The target is a NUMOD4 motif family protein from Mycobacteroides abscessus.

Target sequence: MEEEVWRFVPGHWRYFVSSQGQVYSFRTKRILKPDVVSGRYPRVDLDGKQTVKVHHLVAAAFLGPRPEGALVLHRDDDATNNTLDNIY

Starting nanobody, numbered sequentially along the chain: QVQLQESGGGLVQPGGSLRLSCIASGRTSSINIMGWFRQVPGKERTFVSGITLLEGSTYYVNSVKGRFTISRDRAKNTVYLQMNSLKPEDTAVYYCAAVAPRSGLYYWGQGTQVTVSS

All structures and outcomes described here are predictions from a model, and none has been checked by experiment.

The first design applies G50I+I51T+P101Y to the starting nanobody, which serves as the template. The binder's Gly50 and Ile51, in CDR2, only graze target Phe8, while Pro101, in CDR3, rests against target Trp6 and Tyr24. Computed binding goes down, and the model finds no reliable placement for the binder. Added bulk at position 50 or 101 may crowd these aromatic rings, but the changes cannot be judged separately.

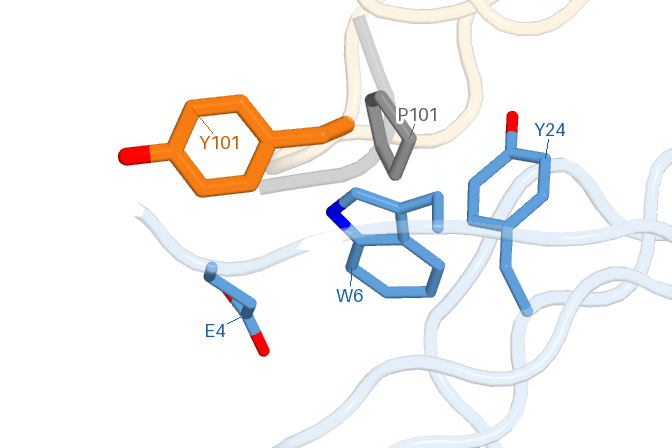
P101Y laid onto the template's pose near target Glu4, Trp6 and Tyr24, with the old side chain gray, the new one orange and target residues blue. Dashes in these pictures mark polar contacts in a single prediction; only those that persist from model to model count as bonds in the text.

In L54H+P101L+R102S, Pro101 is replaced along with Leu54, a CDR2 residue lying against target Glu3 and Val5, and Arg102, a CDR3 residue that forms a salt bridge with target Glu4 and touches Gln22. The design is inferior by the score, and its binding mode is uncertain. Serine cannot supply the charge that pairs with Glu4, which is one possible cause among several.

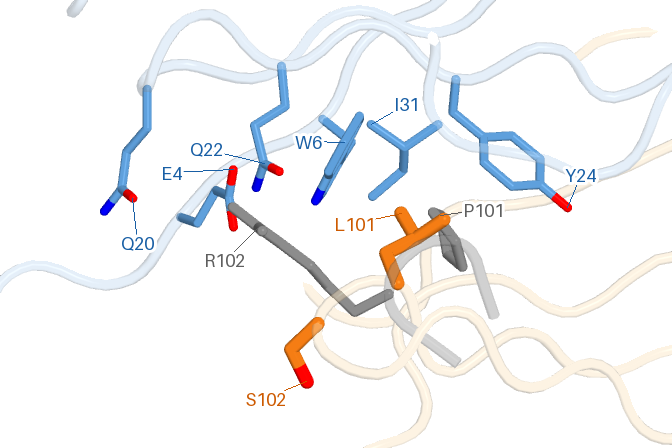
P101L and R102S beside target Glu4, Trp6, Gln22 and Tyr24.

The combination I33N+I51H+Y59L alters Ile33 of CDR1, which contacts target Trp6 and Phe16, the peripheral Ile51, and Tyr59 of CDR2, which lies against target Phe8 and Trp13. It is predicted to be damaging and yields no dependable complex. A polar amide at 33 and the loss of a ring at 59 could each weaken packing against the target's aromatic side chains.

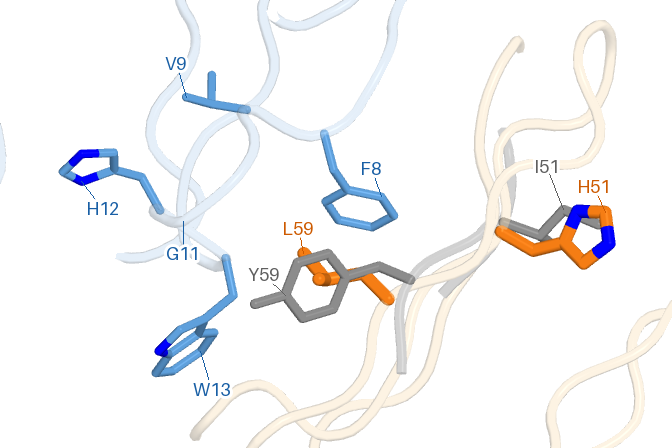
Y59L and I51H near target Phe8, Gly11 and Trp13.

T52S removes a methyl group from the binder's Thr52, a CDR2 residue in contact with target Phe8. Computed binding goes up, and this design becomes the template. Ser52 makes a hydrogen bond to the backbone of target Trp6 in place of the Phe8 contact. Without the branch, the hydroxyl can probably approach the edge of the target strand more easily.

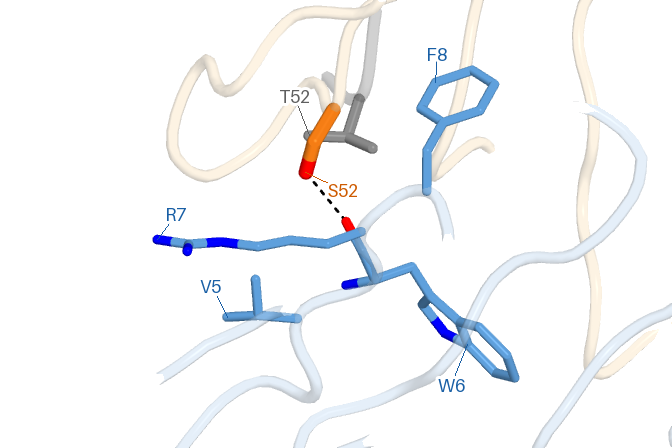
T52S alongside target Val5, Trp6, Arg7 and Phe8.

In the new template, the binder's Arg102 pairs with target Glu4, hydrogen-bonds to Gln20 and leans on Gln22 and Ile31. R102P exchanges it for proline. Computed binding falls sharply, and the model cannot settle on an arrangement of the two proteins. Proline has neither the reach nor the charge for these interactions, and it may also distort CDR3.

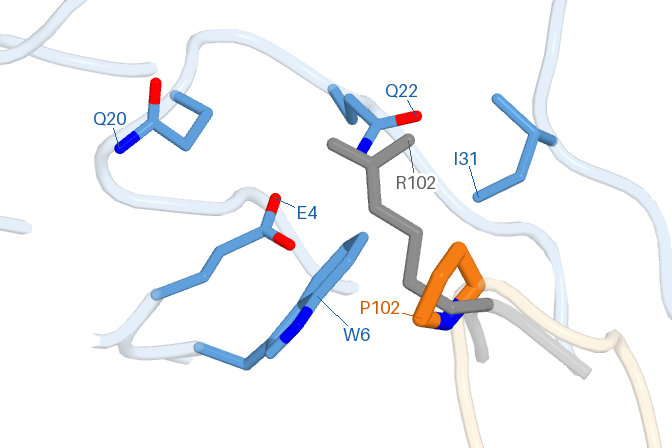
R102P near target Glu4, Gln20, Gln22 and Ile31.

I33M tests the CDR1 isoleucine on its own, which now sits among target Trp6, Phe8 and Phe16. The result is inferior by the score, with no trustworthy docking. Since methionine is also hydrophobic, the likely issue is shape: a compact, branched side chain seems to fit these rings better than a longer, flexible one.

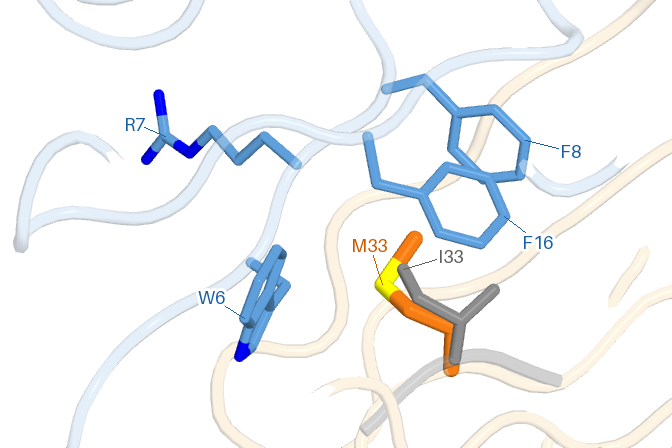
I33M among target Trp6, Phe8 and Phe16.

The binder's Ser57, in CDR2, lies against target Arg7, and S57G removes its side chain. This change is predicted to be damaging. The complex is still modelled, but Gly57 makes no lasting contact with the target. The cost may come from the missing contact, from a looser loop, or from both.

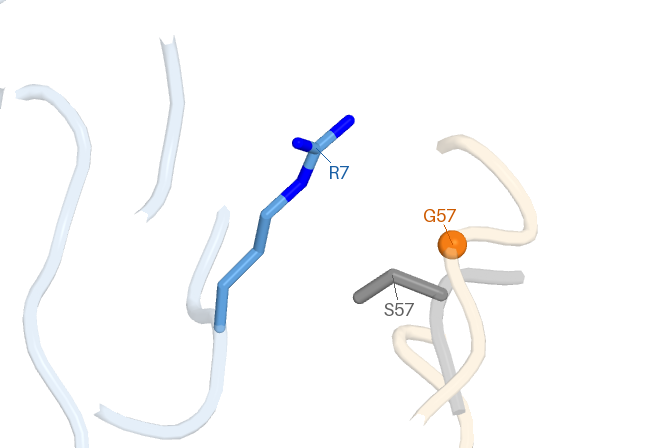
S57G next to target Arg7.

Y106W enlarges the CDR3 aromatic residue that rests on target Lys29. Computed binding stays about level, so the template keeps its tyrosine. Trp106 touches both Phe26 and Lys29 of the target, while the binder's Val99 loses its contact with Phe26. The larger ring appears to trade one contact for another.

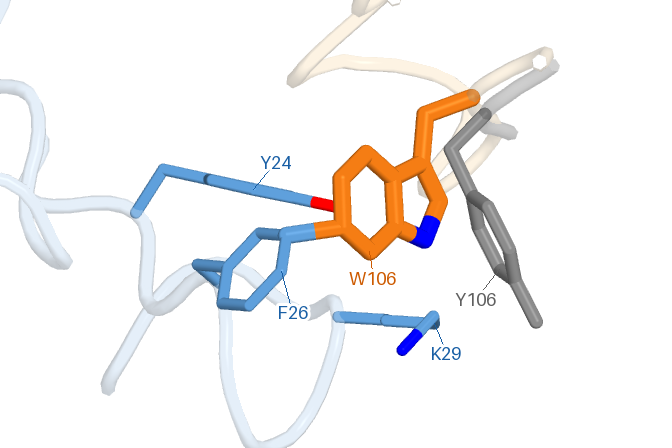
Y106W near target Tyr24, Phe26 and Lys29.

I33M+S57V+R102W affects all three CDR loops: Ile33 among the target's aromatic rings, Ser57 beside target Arg7, and Arg102 with its links to target Glu4 and Gln20. The design is far inferior by the score and has no well-defined bound position. I33M is already unfavorable alone, and tryptophan cannot preserve the salt bridge, so little can be concluded about valine at 57.

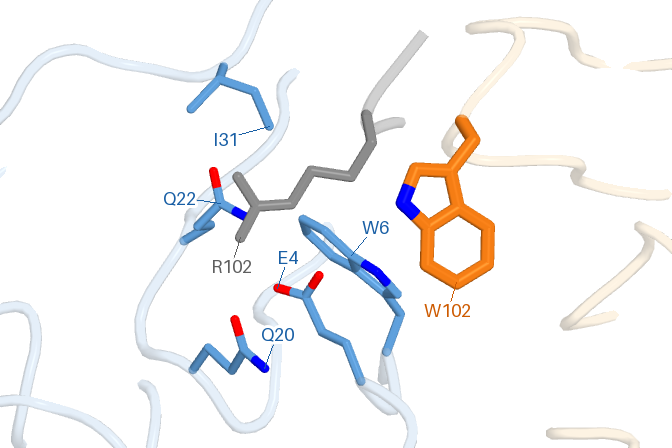
R102W near target Glu4, Trp6, Gln20 and Ile31.

Y106D puts a short acidic side chain in place of the binder's tyrosine at target Lys29. Computed binding rises strongly, and the design is adopted as the template, now carrying T52S+Y106D. Asp106 forms a salt bridge with Lys29 and touches both that residue and Phe26, while the binder's Arg102 gains a contact with target Trp6. Tryptophan reaches the same target residues without benefit, which suggests that complementary charge matters more here than ring area.

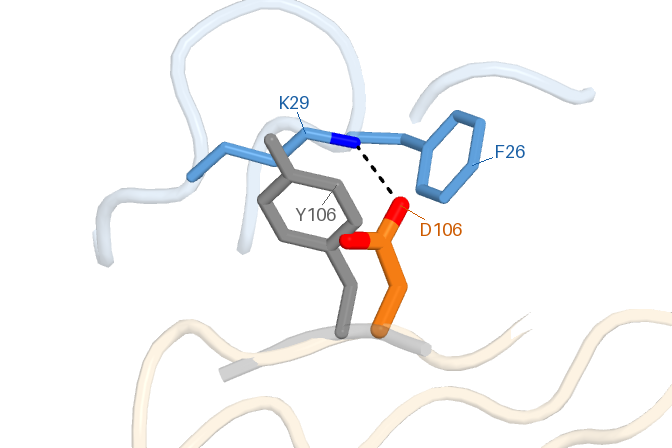
Y106D beside target Phe26 and Lys29.

P101W introduces a large indole ring where the binder's Pro101 meets target Trp6 and Tyr24. It is predicted to be severely damaging, and no credible complex emerges. The space beside these target rings may be too tight for tryptophan, and CDR3 also loses the backbone restraint that proline provides.

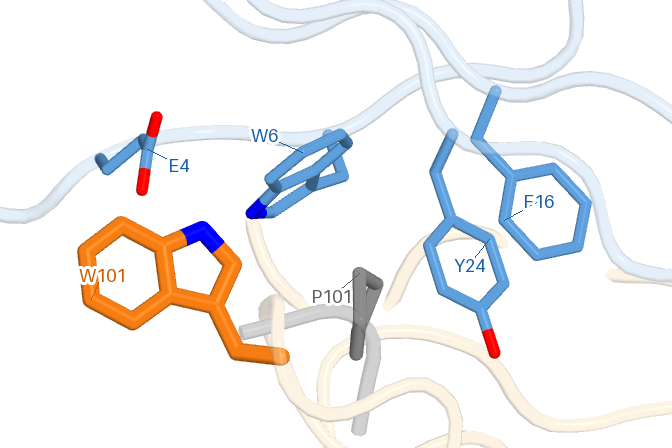
P101W laid onto the template's pose near target Trp6, Phe16 and Tyr24.

P101L offers the same target rings, Trp6 and Tyr24, an aliphatic side chain in place of the proline. Computed binding drops steeply, again with the binder's position unresolved. Hydrophobicity alone does not seem to be enough. Every replacement tried at 101 is both larger and more flexible than proline, so size and loop conformation remain equally plausible explanations.

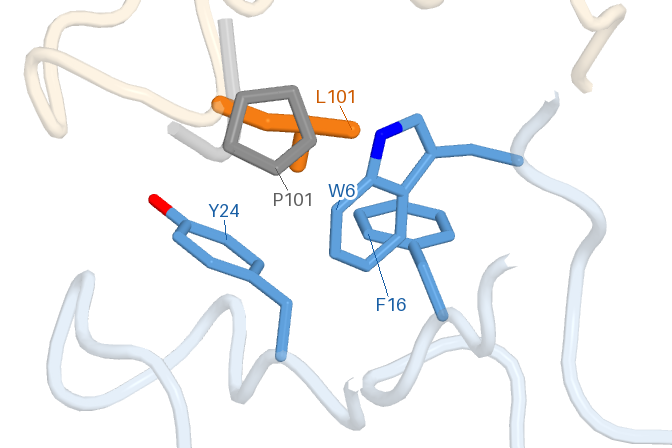
P101L near target Trp6, Phe16 and Tyr24.

I33W+I51L+G104Q combines a change at Ile33, which contacts target Trp6, Phe8 and Phe16, with changes at the margin: Ile51 brushes target Phe8, and Gly104 of CDR3 brushes target Tyr24 and Lys29. By the score the design is much inferior, and the model cannot place it with confidence. Tryptophan may overfill a site that disfavors even methionine, though the other changes could contribute.

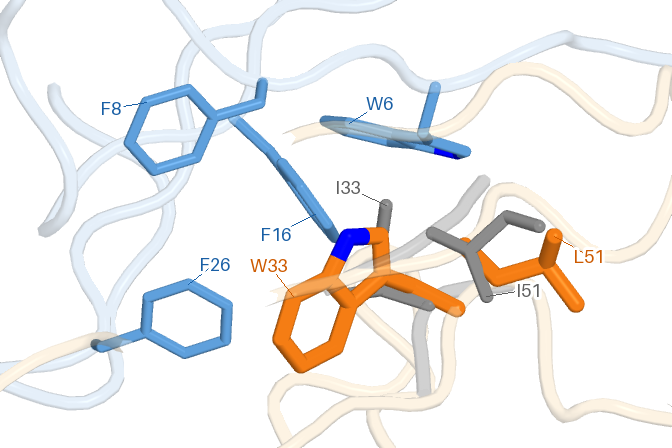
I33W and I51L near target Trp6, Phe8, Phe16 and Phe26.

V99L+R102V+G104A is confined to CDR3. Val99 nestles against target Phe16, Tyr24 and Phe26, Arg102 holds target Glu4 and Gln20 while touching Trp6, Gln22 and Ile31, and Gly104 makes only glancing contact. Computed binding goes down by a wide margin, and no reliable complex is found. Removing the arginine could account for this, as in the other designs that lack it, leaving the effects at 99 and 104 unknown.

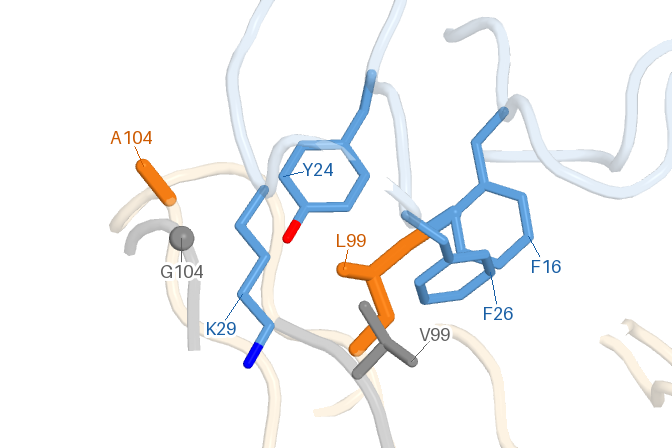
V99L and G104A near target Phe16, Tyr24, Phe26 and Lys29.

N32L makes a CDR1 position hydrophobic where the binder's asparagine lies against target Trp6. The change is predicted to be damaging. Leu32 still touches Trp6, but the binder's Leu54 loses target Val5 and its Arg102 loses Trp6. Although leucine is a natural partner for an aromatic ring, here it seems to shift the fit at the expense of other loops.

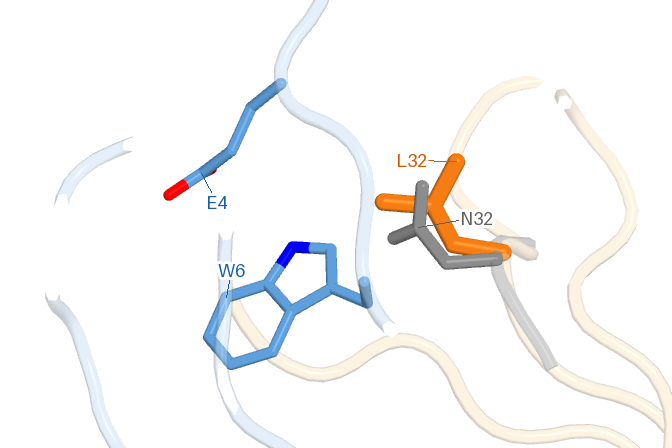
N32L beside target Glu4 and Trp6.

L53I+E55D+S103E shortens the binder's Glu55, a CDR2 residue that touches target Val5 and Arg7 and forms a salt bridge with the latter. It also replaces Leu53 in CDR2 and Ser103 in CDR3, neither of which contacts the target consistently. The design is superior by the score, and all three changes enter the template. Asp55 keeps the salt bridge and the Val5 contact but no longer lies along Arg7, while Ile53 and Glu103 make no persistent contact. These contacts do not explain the gain, and no single change can be credited.

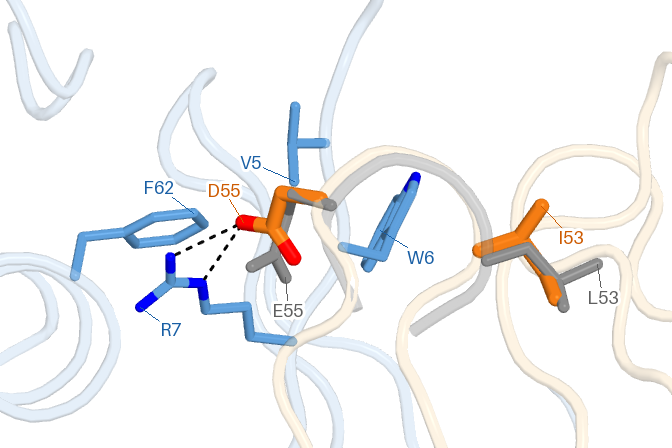
E55D and L53I near target Val5, Trp6, Arg7 and Phe62.

D55S removes the charge from the binder's Asp55, which pairs with target Arg7 and touches Val5. The change is predicted to be tolerated, with no clear gain or loss, and the template retains aspartate. Ser55 hydrogen-bonds to Arg7, and the binder's Ser52 picks up a contact with the same arginine. These interactions may make up for the lost salt bridge and Val5 contact.

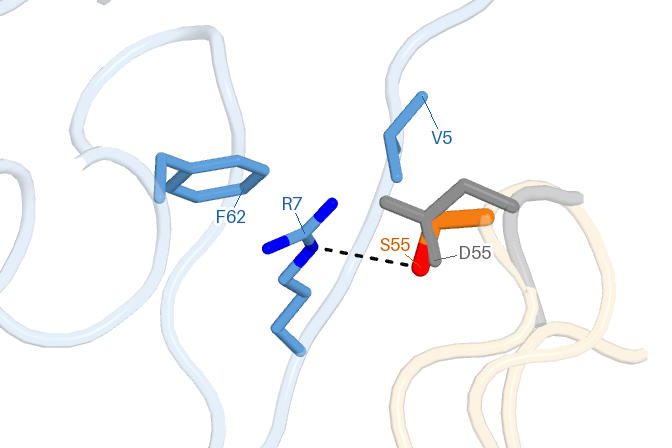
D55S near target Val5, Arg7 and Phe62.

The best design overall carries T52S+L53I+E55D+S103E+Y106D. It is far superior to the starting nanobody by the score, and its interface is modelled with confidence.

Final sequence: QVQLQESGGGLVQPGGSLRLSCIASGRTSSINIMGWFRQVPGKERTFVSGISILDGSTYYVNSVKGRFTISRDRAKNTVYLQMNSLKPEDTAVYYCAAVAPREGLDYWGQGTQVTVSS

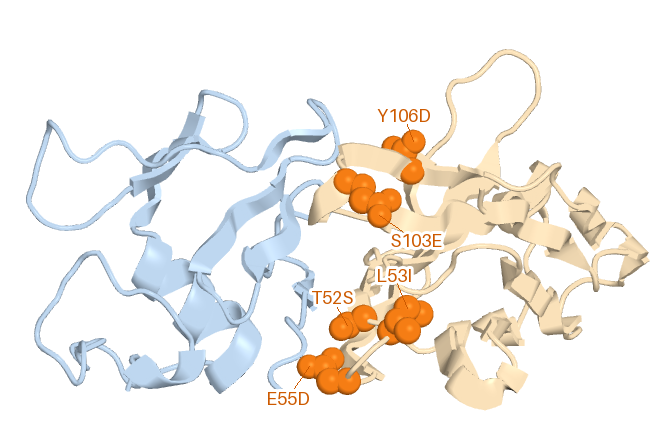
The whole final complex, with the target pale blue, the binder pale orange and the side chains that differ from the start as orange spheres.

For this target, the predictions favor a binder that fits closely against the aromatic surface formed by Trp6, Phe8, Phe16, Tyr24 and Phe26. Compact side chains cover its center: the binder's Ile33, Val99 and Pro101, with Asn32 alongside. The binder's Tyr59 and framework residues Phe37, Phe47 and Trp108 extend the packing over target Phe8, Trp13 and Phe26, and Leu54 covers target Glu3 and Val5. The evidence is firmest for keeping Asn32, Ile33 and Pro101, since Leu54, Tyr59 and Val99 are changed only in combinations and the framework contacts are untested.

Around this surface, the model prefers well-matched polar partners: arginine at binder position 102 for target Glu4 and Gln20, aspartate at 106 for target Lys29, and serine at 52 for the backbone of target Trp6. Target Arg7 is served about equally by aspartate or serine at 55, with Ser57 beside it. The predictions argue against larger side chains at 33 or 101, leucine at 32, glycine at 57 and the replacements tried for Arg102, and they show no reward for a bigger ring at 106.